Editing a minibinder against a gammaproteobacterial methyltransferase domain

The starting design was a 69-residue minibinder that laid its second and third helices across an acidic stretch of its target, a methyltransferase domain-containing protein from Gammaproteobacteria (possibly just one domain of it). All structures and binding outcomes here were computed, and none was measured.

Target sequence: MNSAPPSFFVSNHIDLIRAGGRVLDLACGNGRHTRMLLEKGFEVTAVDIKVDGISDISDHPRLTSLELDMEQAGDPWPLPNYPTKRFDGIIVTNYLHRPQFPHIAASLAAEGILVYETFMIGNEKYGKPSNPSFLLREDELTEAFESLTVLDFEQGFRDSPSPAMVQSLCARAD

Starting binder: QPPDRPISEMTLDDLRDYLAANPRALRRYGAQDKVLQRLAEKAQEGDPNAARRLRKQVRRLRARLAAMQ

In silico complex, binder last:
């Protein structure tokens, strides 16, 4: 029921998304960003391999919850209506699956906003994730999303909510 | 001081000066200039991937600024 608070970086950038727009919360977990986005008036598509953590809000009129394996072989982007239906915002936090990067970019509508925040190289010093396949390289999000216009970018040590190495990107599709 | 040359011919330094002189462009692309400056620093340190990406991103910024005119 109760989820962790939203990311500070995500909270600071969601007002860049077109008011009332369609937002994808990819790997939404217990819905800390989904709940905030719904409170702000967005139409939210929340995707995770397990969505029971948002079952308490499943009846919300602006929520579509999708229980999907987004890493399944043979279909790297199994979202309904891809590639024709685009999002005004895409939120990705604490999740990294590199084959998705081009599809994330392609799923943004014109002027659509990506907010991506996850762990980077050096985080193994502080805890999990520590496996390099789940850690961004230095500057990786700016390289992966070089077709978008960067609006904000941070990387390095973050002390709050806990010590970690994190990379955070906000970018716009033009 | 804004550069005299066409946007399609602007160097990275010209683009920085252009953005500083153009508030609408600065608001829309100012953070992108910072990414280019970081790539330029890495390229000067000998990173060939940074040099390649810098050239690509300069072309993109030129095109985006030209489309604003």
């Amino acid at each position: 029921m109760n989820s962790a608070p939203p990311s500070f970086f995500v909270s600071n950038h969601i007002d860049l998304i077109r008011a009332g727009g369609r937002v994808l919360d990819l790997a939404c977990g217990n819905g800390r960003h989904t709940r905030m986005l719904l409170e702000k008036g967005f139409e939210v598509t929340a995707v995770d391999i397990k969505v029971d953590g948002i079952s308490d809000i499943s009846d919300h009129p602006r929520l579509t919850s999708l229980e999907l394996d987004m890493e399944q072989a043979g279909d790297p982007w199994p979202l309904p209506n891809y590639p024709t239906k685009r999002f005004d915002g895409i939120i990705v936090t604490n999740y990294l699956h590199r084959p998705q990067f081009p599809h994330i970019a392609a799923s943004l509508a014109a002027e659509g906003i990506l907010v991506y925040e996850t762990f980077m190289i050096g985080n193994e010093k502080y805890g999990k994730p520590s496996n390099p396949s789940f850690l961004l390289r230095e500057d990786e999000l700016t390289e992966a999303f070089e077709s978008l216009t960067v609006l904000d970018f941070e990387q390095g040590f973050r002390d709050s909510p806990s010590p970690a190495m994190v990379q955070s990107l906000c970018a716009r599709a033009d | 001081q804004p550069p005299d040359r066409p946007i399609s011919e602007m160097t990275l330094d010209d683009l920085r000066d252009y953005l500083a002189a153009n508030p609408r462009a600065l608001r829309r692309y100012g953070a992108q200039d910072k990414v280019l400056q970081r790539l330029a620093e890495k390229a000067q340190e000998g990173d060939p991937n940074a040099a390649r990406r810098l050239r690509k991103q300069v072309r993109r910024l030129r095109a985006r600024l030209a489309a604003m005119q």

In the binder's helix 2, Tyr29, Ala31, Gln32 and Val35 met the target strand running from Thr149 to Leu151. Arg28 paired with target Glu111 and Asp174, while Arg38 and Lys42 reached the loop carrying Glu138 and Asp139. From helix 3, Arg53, Lys56 and Gln57 gathered around target Glu146, and Arg64 reached Ser147, Thr149 and Asp174. Each mutant was made from, and compared with, the best design so far, called the baseline. All edits were to the binder.

Introducing A31G/K56R gave a predicted improvement in binding. In helix 2, Ala31 had rested against target Leu151, whereas glycine only grazed Val150 and Leu151, and Gln32 gained contact with Thr149. In helix 3, arginine kept the salt bridge Lys56 had made to Glu146. Removing a methyl may have let the helix settle against the strand, but the edits were not tested separately. Both entered the baseline.

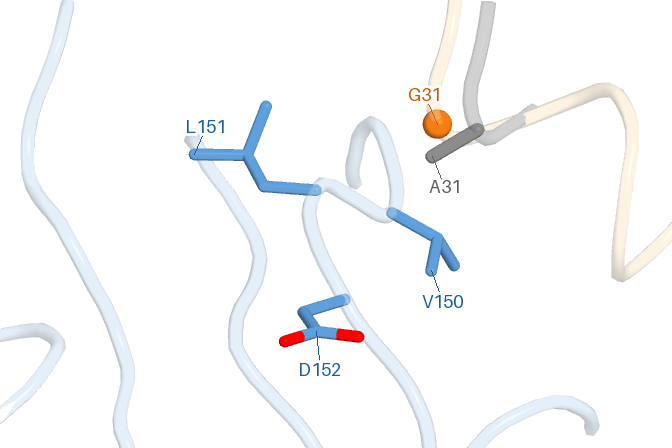
A31G beside target Val150, Leu151 and Asp152, with the old side chain in gray, the new in orange and target residues in blue. These views use one predicted model apiece and draw its polar contacts as dashes; a bond that most other predictions lack is treated as absent in the text.

What R56H/R60T did was sharply reduce predicted binding. Arg56 had formed a salt bridge with target Glu146, and Arg60, a turn further along helix 3, had hydrogen-bonded to that residue's backbone. Histidine hardly reached Glu146 and threonine made no lasting contact, probably because both were too short and largely uncharged.

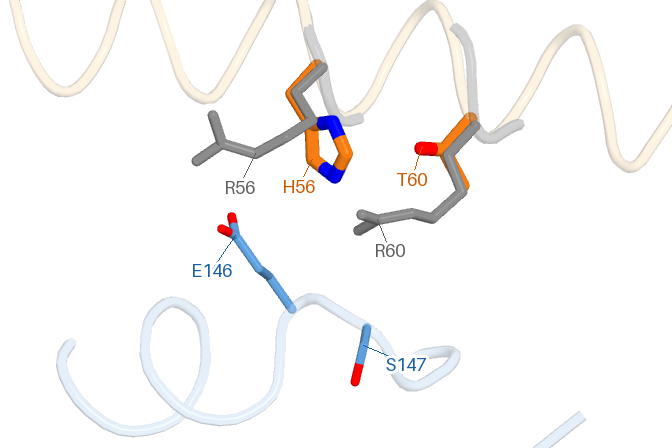
R56H/R60T beside target Glu146 and Ser147.

Next V35I was examined, and modelled binding was diminished by it. Val35, in helix 2, had leaned on target Val150; isoleucine kept that contact and added Phe153. The contacts did not explain the decline, and the baseline kept valine.

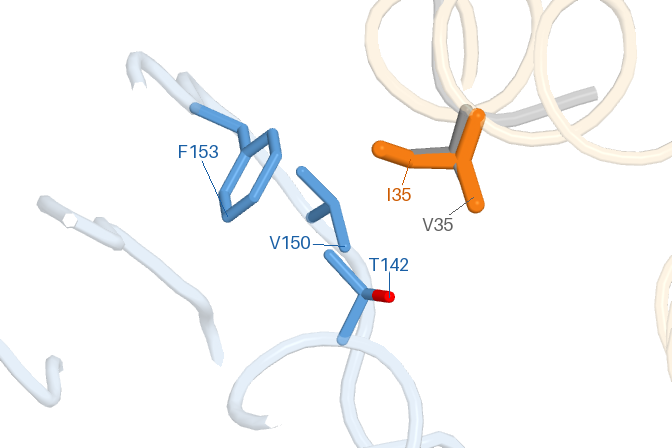
V35I beside target Thr142, Val150 and Phe153.

With R53Y/Q57Y adopted, the target was expected to be held far more weakly. Arg53 in helix 3 had hydrogen-bonded to target Thr142, lain against Glu143 and paired with Glu146, whose backbone Gln57 also bonded. The mutant could not be placed reliably. Bulky, neutral rings were presumably poor substitutes for flexible polar chains in this acidic patch.

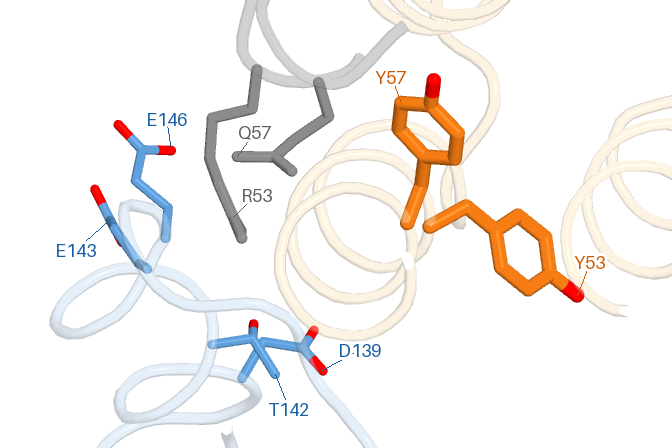
R53Y/Q57Y, superimposed on the baseline's pose, beside target Asp139, Thr142, Glu143 and Glu146.

R64D made the design bind far worse in the prediction. Arg64, late in helix 3, had formed a salt bridge with target Asp174, and with aspartate there no dependable binding arrangement emerged. This lone edit likely turned an attraction into a repulsion.

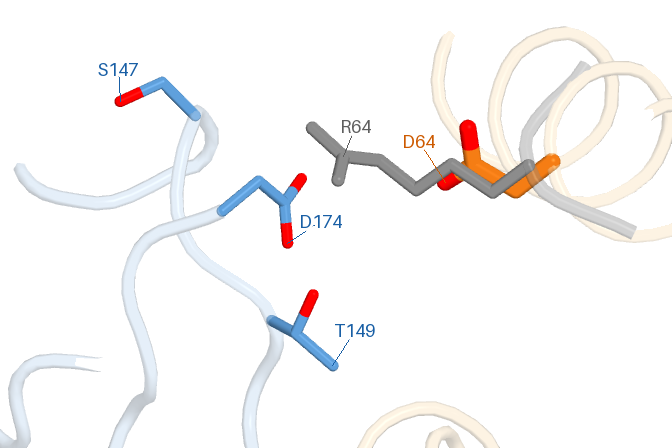
R64D beside target Ser147, Thr149 and Asp174.

For R28F/G31D, the computed call was far worse. Arg28 in helix 2 had paired with target Glu111 and Asp174 and contacted Arg172, while Gly31 had sat just off Val150 and Leu151. The mutant's placement was uncertain. Phenylalanine could form no salt bridges and aspartate brought charge toward hydrophobic residues, so either could have been responsible.

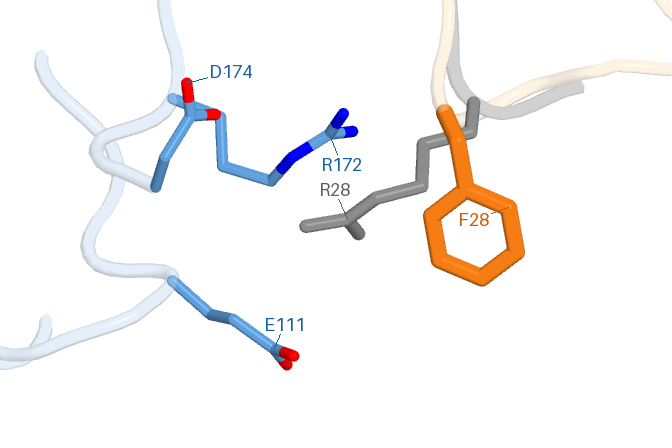
R28F beside target Glu111, Arg172 and Asp174.

Introducing D33F brought an improvement in predicted binding. Neither residue at this helix 2 position touched the target consistently, so the effect seemed indirect. Neighboring Gln32 gained a backbone-to-backbone hydrogen bond with target Val150 and Val35 gained contact with Thr142, although Gln32 left Thr149 and Arg28 lost its backbone bond with Arg172. The helix may have seated differently, or shedding an acid may have helped against an acidic surface. Phe33 joined the baseline.

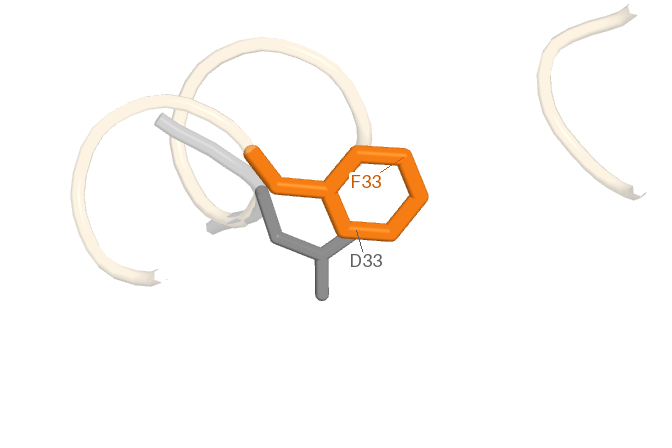
D33F, with no target residue near enough to be drawn.

What G31A/Q57R did was reduce modelled binding. Alanine in helix 2 pressed against target Val150 and Leu151, which glycine had only skimmed, and Gln32 regained Thr149. In helix 3, Gln57 had hydrogen-bonded to Glu146; arginine lay against it instead and bonded to the backbone of Thr142, while Arg53 lost its own bonds to Thr142. The arginines may have competed, though the restored methyl could also have been at fault.

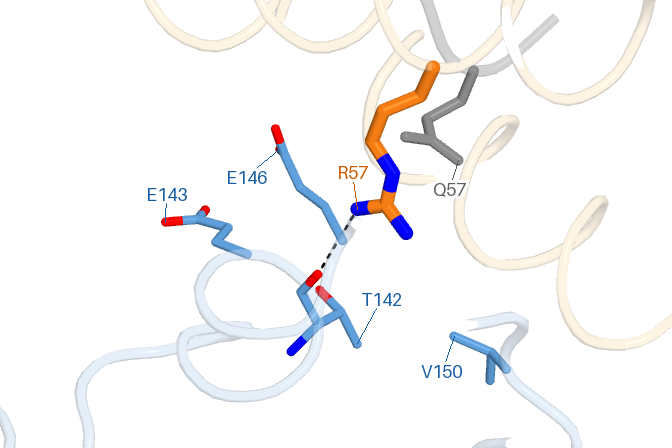
Q57R beside target Thr142, Glu143, Glu146 and Val150.

When R60E was examined, predicted binding was diminished. Arg60 in helix 3 had rested on target Ser147 and hydrogen-bonded to the backbone of Glu146 and Ser147. Glutamate made no stable contact, and Arg28 regaining its bond with Arg172 did not compensate. Backbone carbonyls need hydrogen-bond donors, which arginine offers and glutamate lacks, a likely reason for the loss.

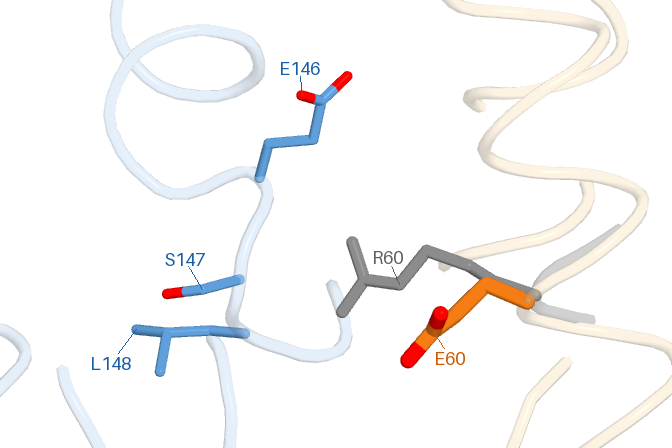
R60E beside target Glu146, Ser147 and Leu148.

Had Y29L/R56V been adopted, the target was expected to be held more weakly. Leucine in helix 2 scarcely reached target Thr149, which Tyr29 had covered, and valine in helix 3 gave up the Glu146 salt bridge. Arg64 gained contact with Thr149, but Arg28 eased off Arg172 and Gln32 lost some of its hold on Val150. Both replacements were shorter, and either could have loosened the fit.

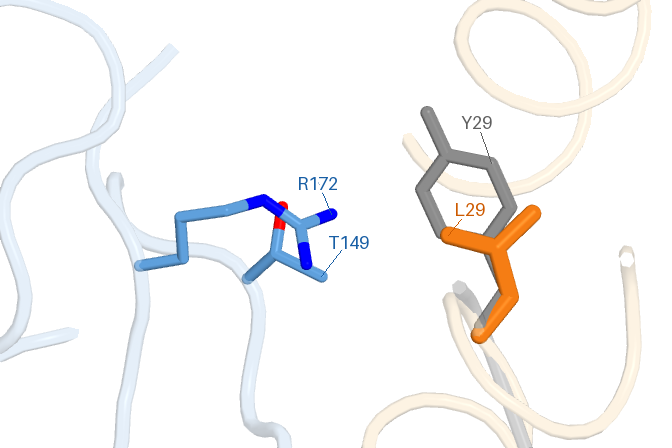
Y29L beside target Thr149 and Arg172.

Q32R/R60K made the design a far worse binder by prediction. Gln32 in helix 2 had nestled against target Val150 and hydrogen-bonded to its backbone, while Arg60 in helix 3 had held the Glu146–Ser147 backbone. No trustworthy complex was found despite the added positive charge. Arginine may have crowded the strand, or lysine may have failed to span the loop's carbonyls.

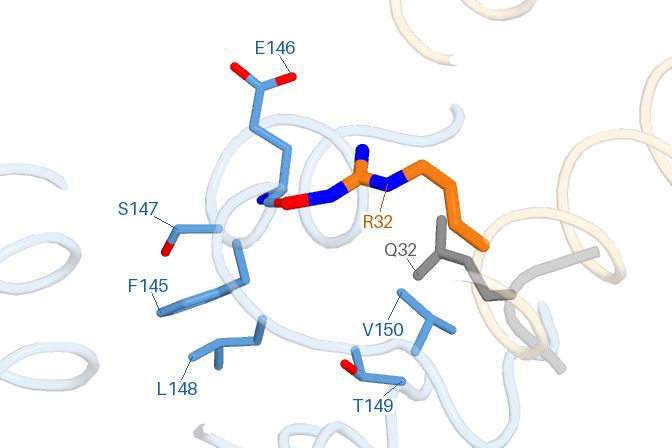
Q32R beside the target stretch from Phe145 to Val150.

For N49K/R60D, the modelled call was far worse. Asn49, early in helix 3, had hydrogen-bonded to target Glu143, and Arg60 to the loop backbone; the mutant's position on the target was unresolved. An acid at 60 was the natural suspect, given R60E, but Lys49 was never tested alone.

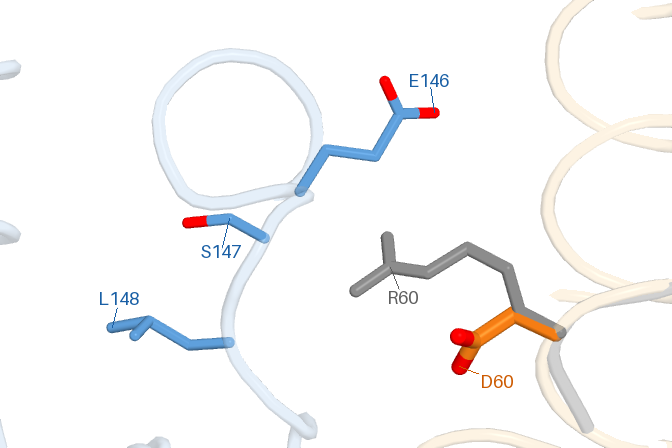
R60D, superimposed on the baseline's pose, beside target Glu146, Ser147 and Leu148.

Introducing R28E produced essentially no shift in predicted binding. Arg28 in helix 2 had paired with target Glu111 while lying against the like-charged Arg172. Glutamate paired with Arg172 instead. With both charges on offer here, one salt bridge apparently replaced another. The baseline kept arginine.

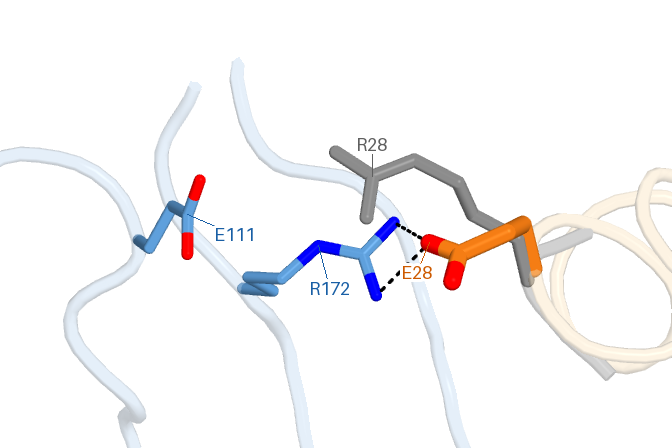
R28E beside target Glu111 and Arg172.

What Y29R/K42Q did was greatly reduce computed binding. The edits removed the ring resting on target Thr149 and, further along helix 2, the charge that paired with Glu138 and Asp139. The mutant could not be positioned with any certainty, and either loss could have contributed.

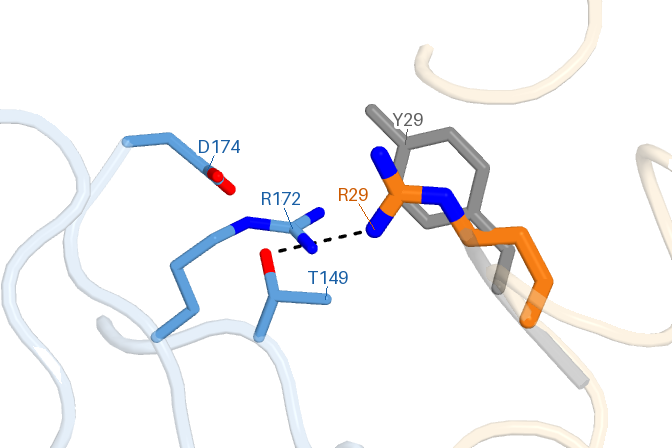
Y29R beside target Thr149, Arg172 and Asp174.

V35I/R64K was then examined, and predicted binding was enhanced. Isoleucine in helix 2 kept valine's contacts with target Thr142 and Val150 and added Phe153. Lysine in helix 3 lost arginine's hydrogen bond to Thr149 but kept the Asp174 salt bridge and lay snugly against that residue. Arg28 regained its backbone bond with Arg172, while Gln57 lost its bond to Glu146. Since V35I alone had lowered predicted binding before Phe33 arrived, the gain could have come from Lys64, the new background or the combination. Both edits were kept.

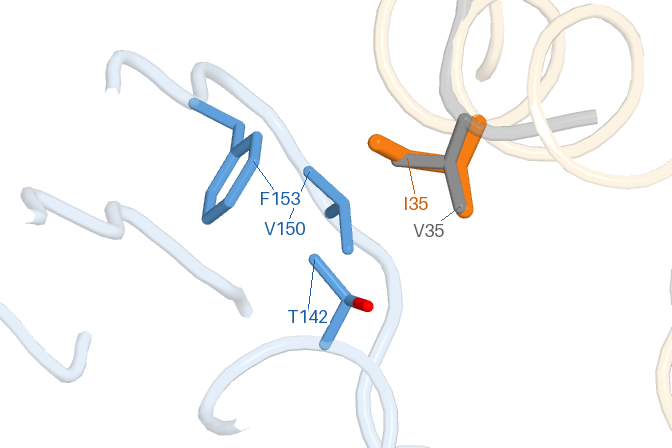
V35I beside target Thr142, Val150 and Phe153.

That mutant was the best overall. It carried A31G/D33F/V35I/K56R/R64K, had a confidently modelled interface and was predicted to bind far better than the start.

Final binder: QPPDRPISEMTLDDLRDYLAANPRALRRYGGQFKILQRLAEKAQEGDPNAARRLRRQVRRLRAKLAAMQ

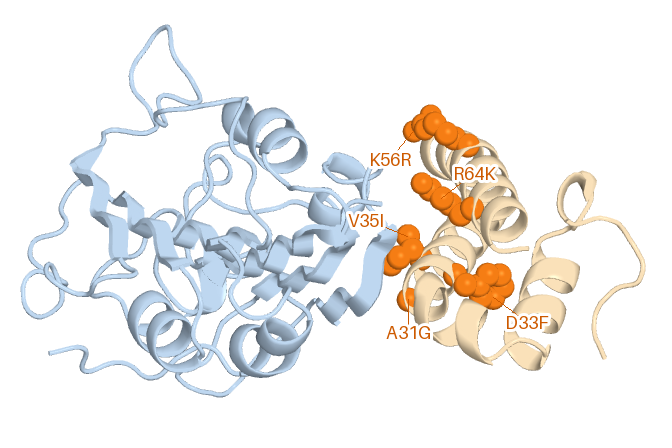
The whole final complex, with the target in pale blue, the binder in pale orange and side chains that differ from the start as orange spheres.

The predictions favored long, positive side chains along the target's acidic residues and exposed loop backbone. Single edits gave the clearest support for arginine at binder position 60, facing Glu146 and Ser147, and a base at 64, facing Asp174. Arg53 and Arg56 held Glu146 with Gln57 alongside, and Arg38 and Lys42 covered Glu138 and Asp139, though none of these was tested alone. Position 28 tolerated either charge.

Against the target strand, the favored set was neutral and close-fitting: Tyr29 on Thr149, glycine at 31, Gln32 bonded to the Val150 backbone, and valine or isoleucine at 35 depending on context. Phenylalanine was preferred to aspartate at 33 without any steady contact of its own. The predictions argued against acids at 60 and 64 and, on the weaker evidence of paired edits, against short neutral residues at 56, tyrosines at 53 and 57, and charges at 29, 31 or 32.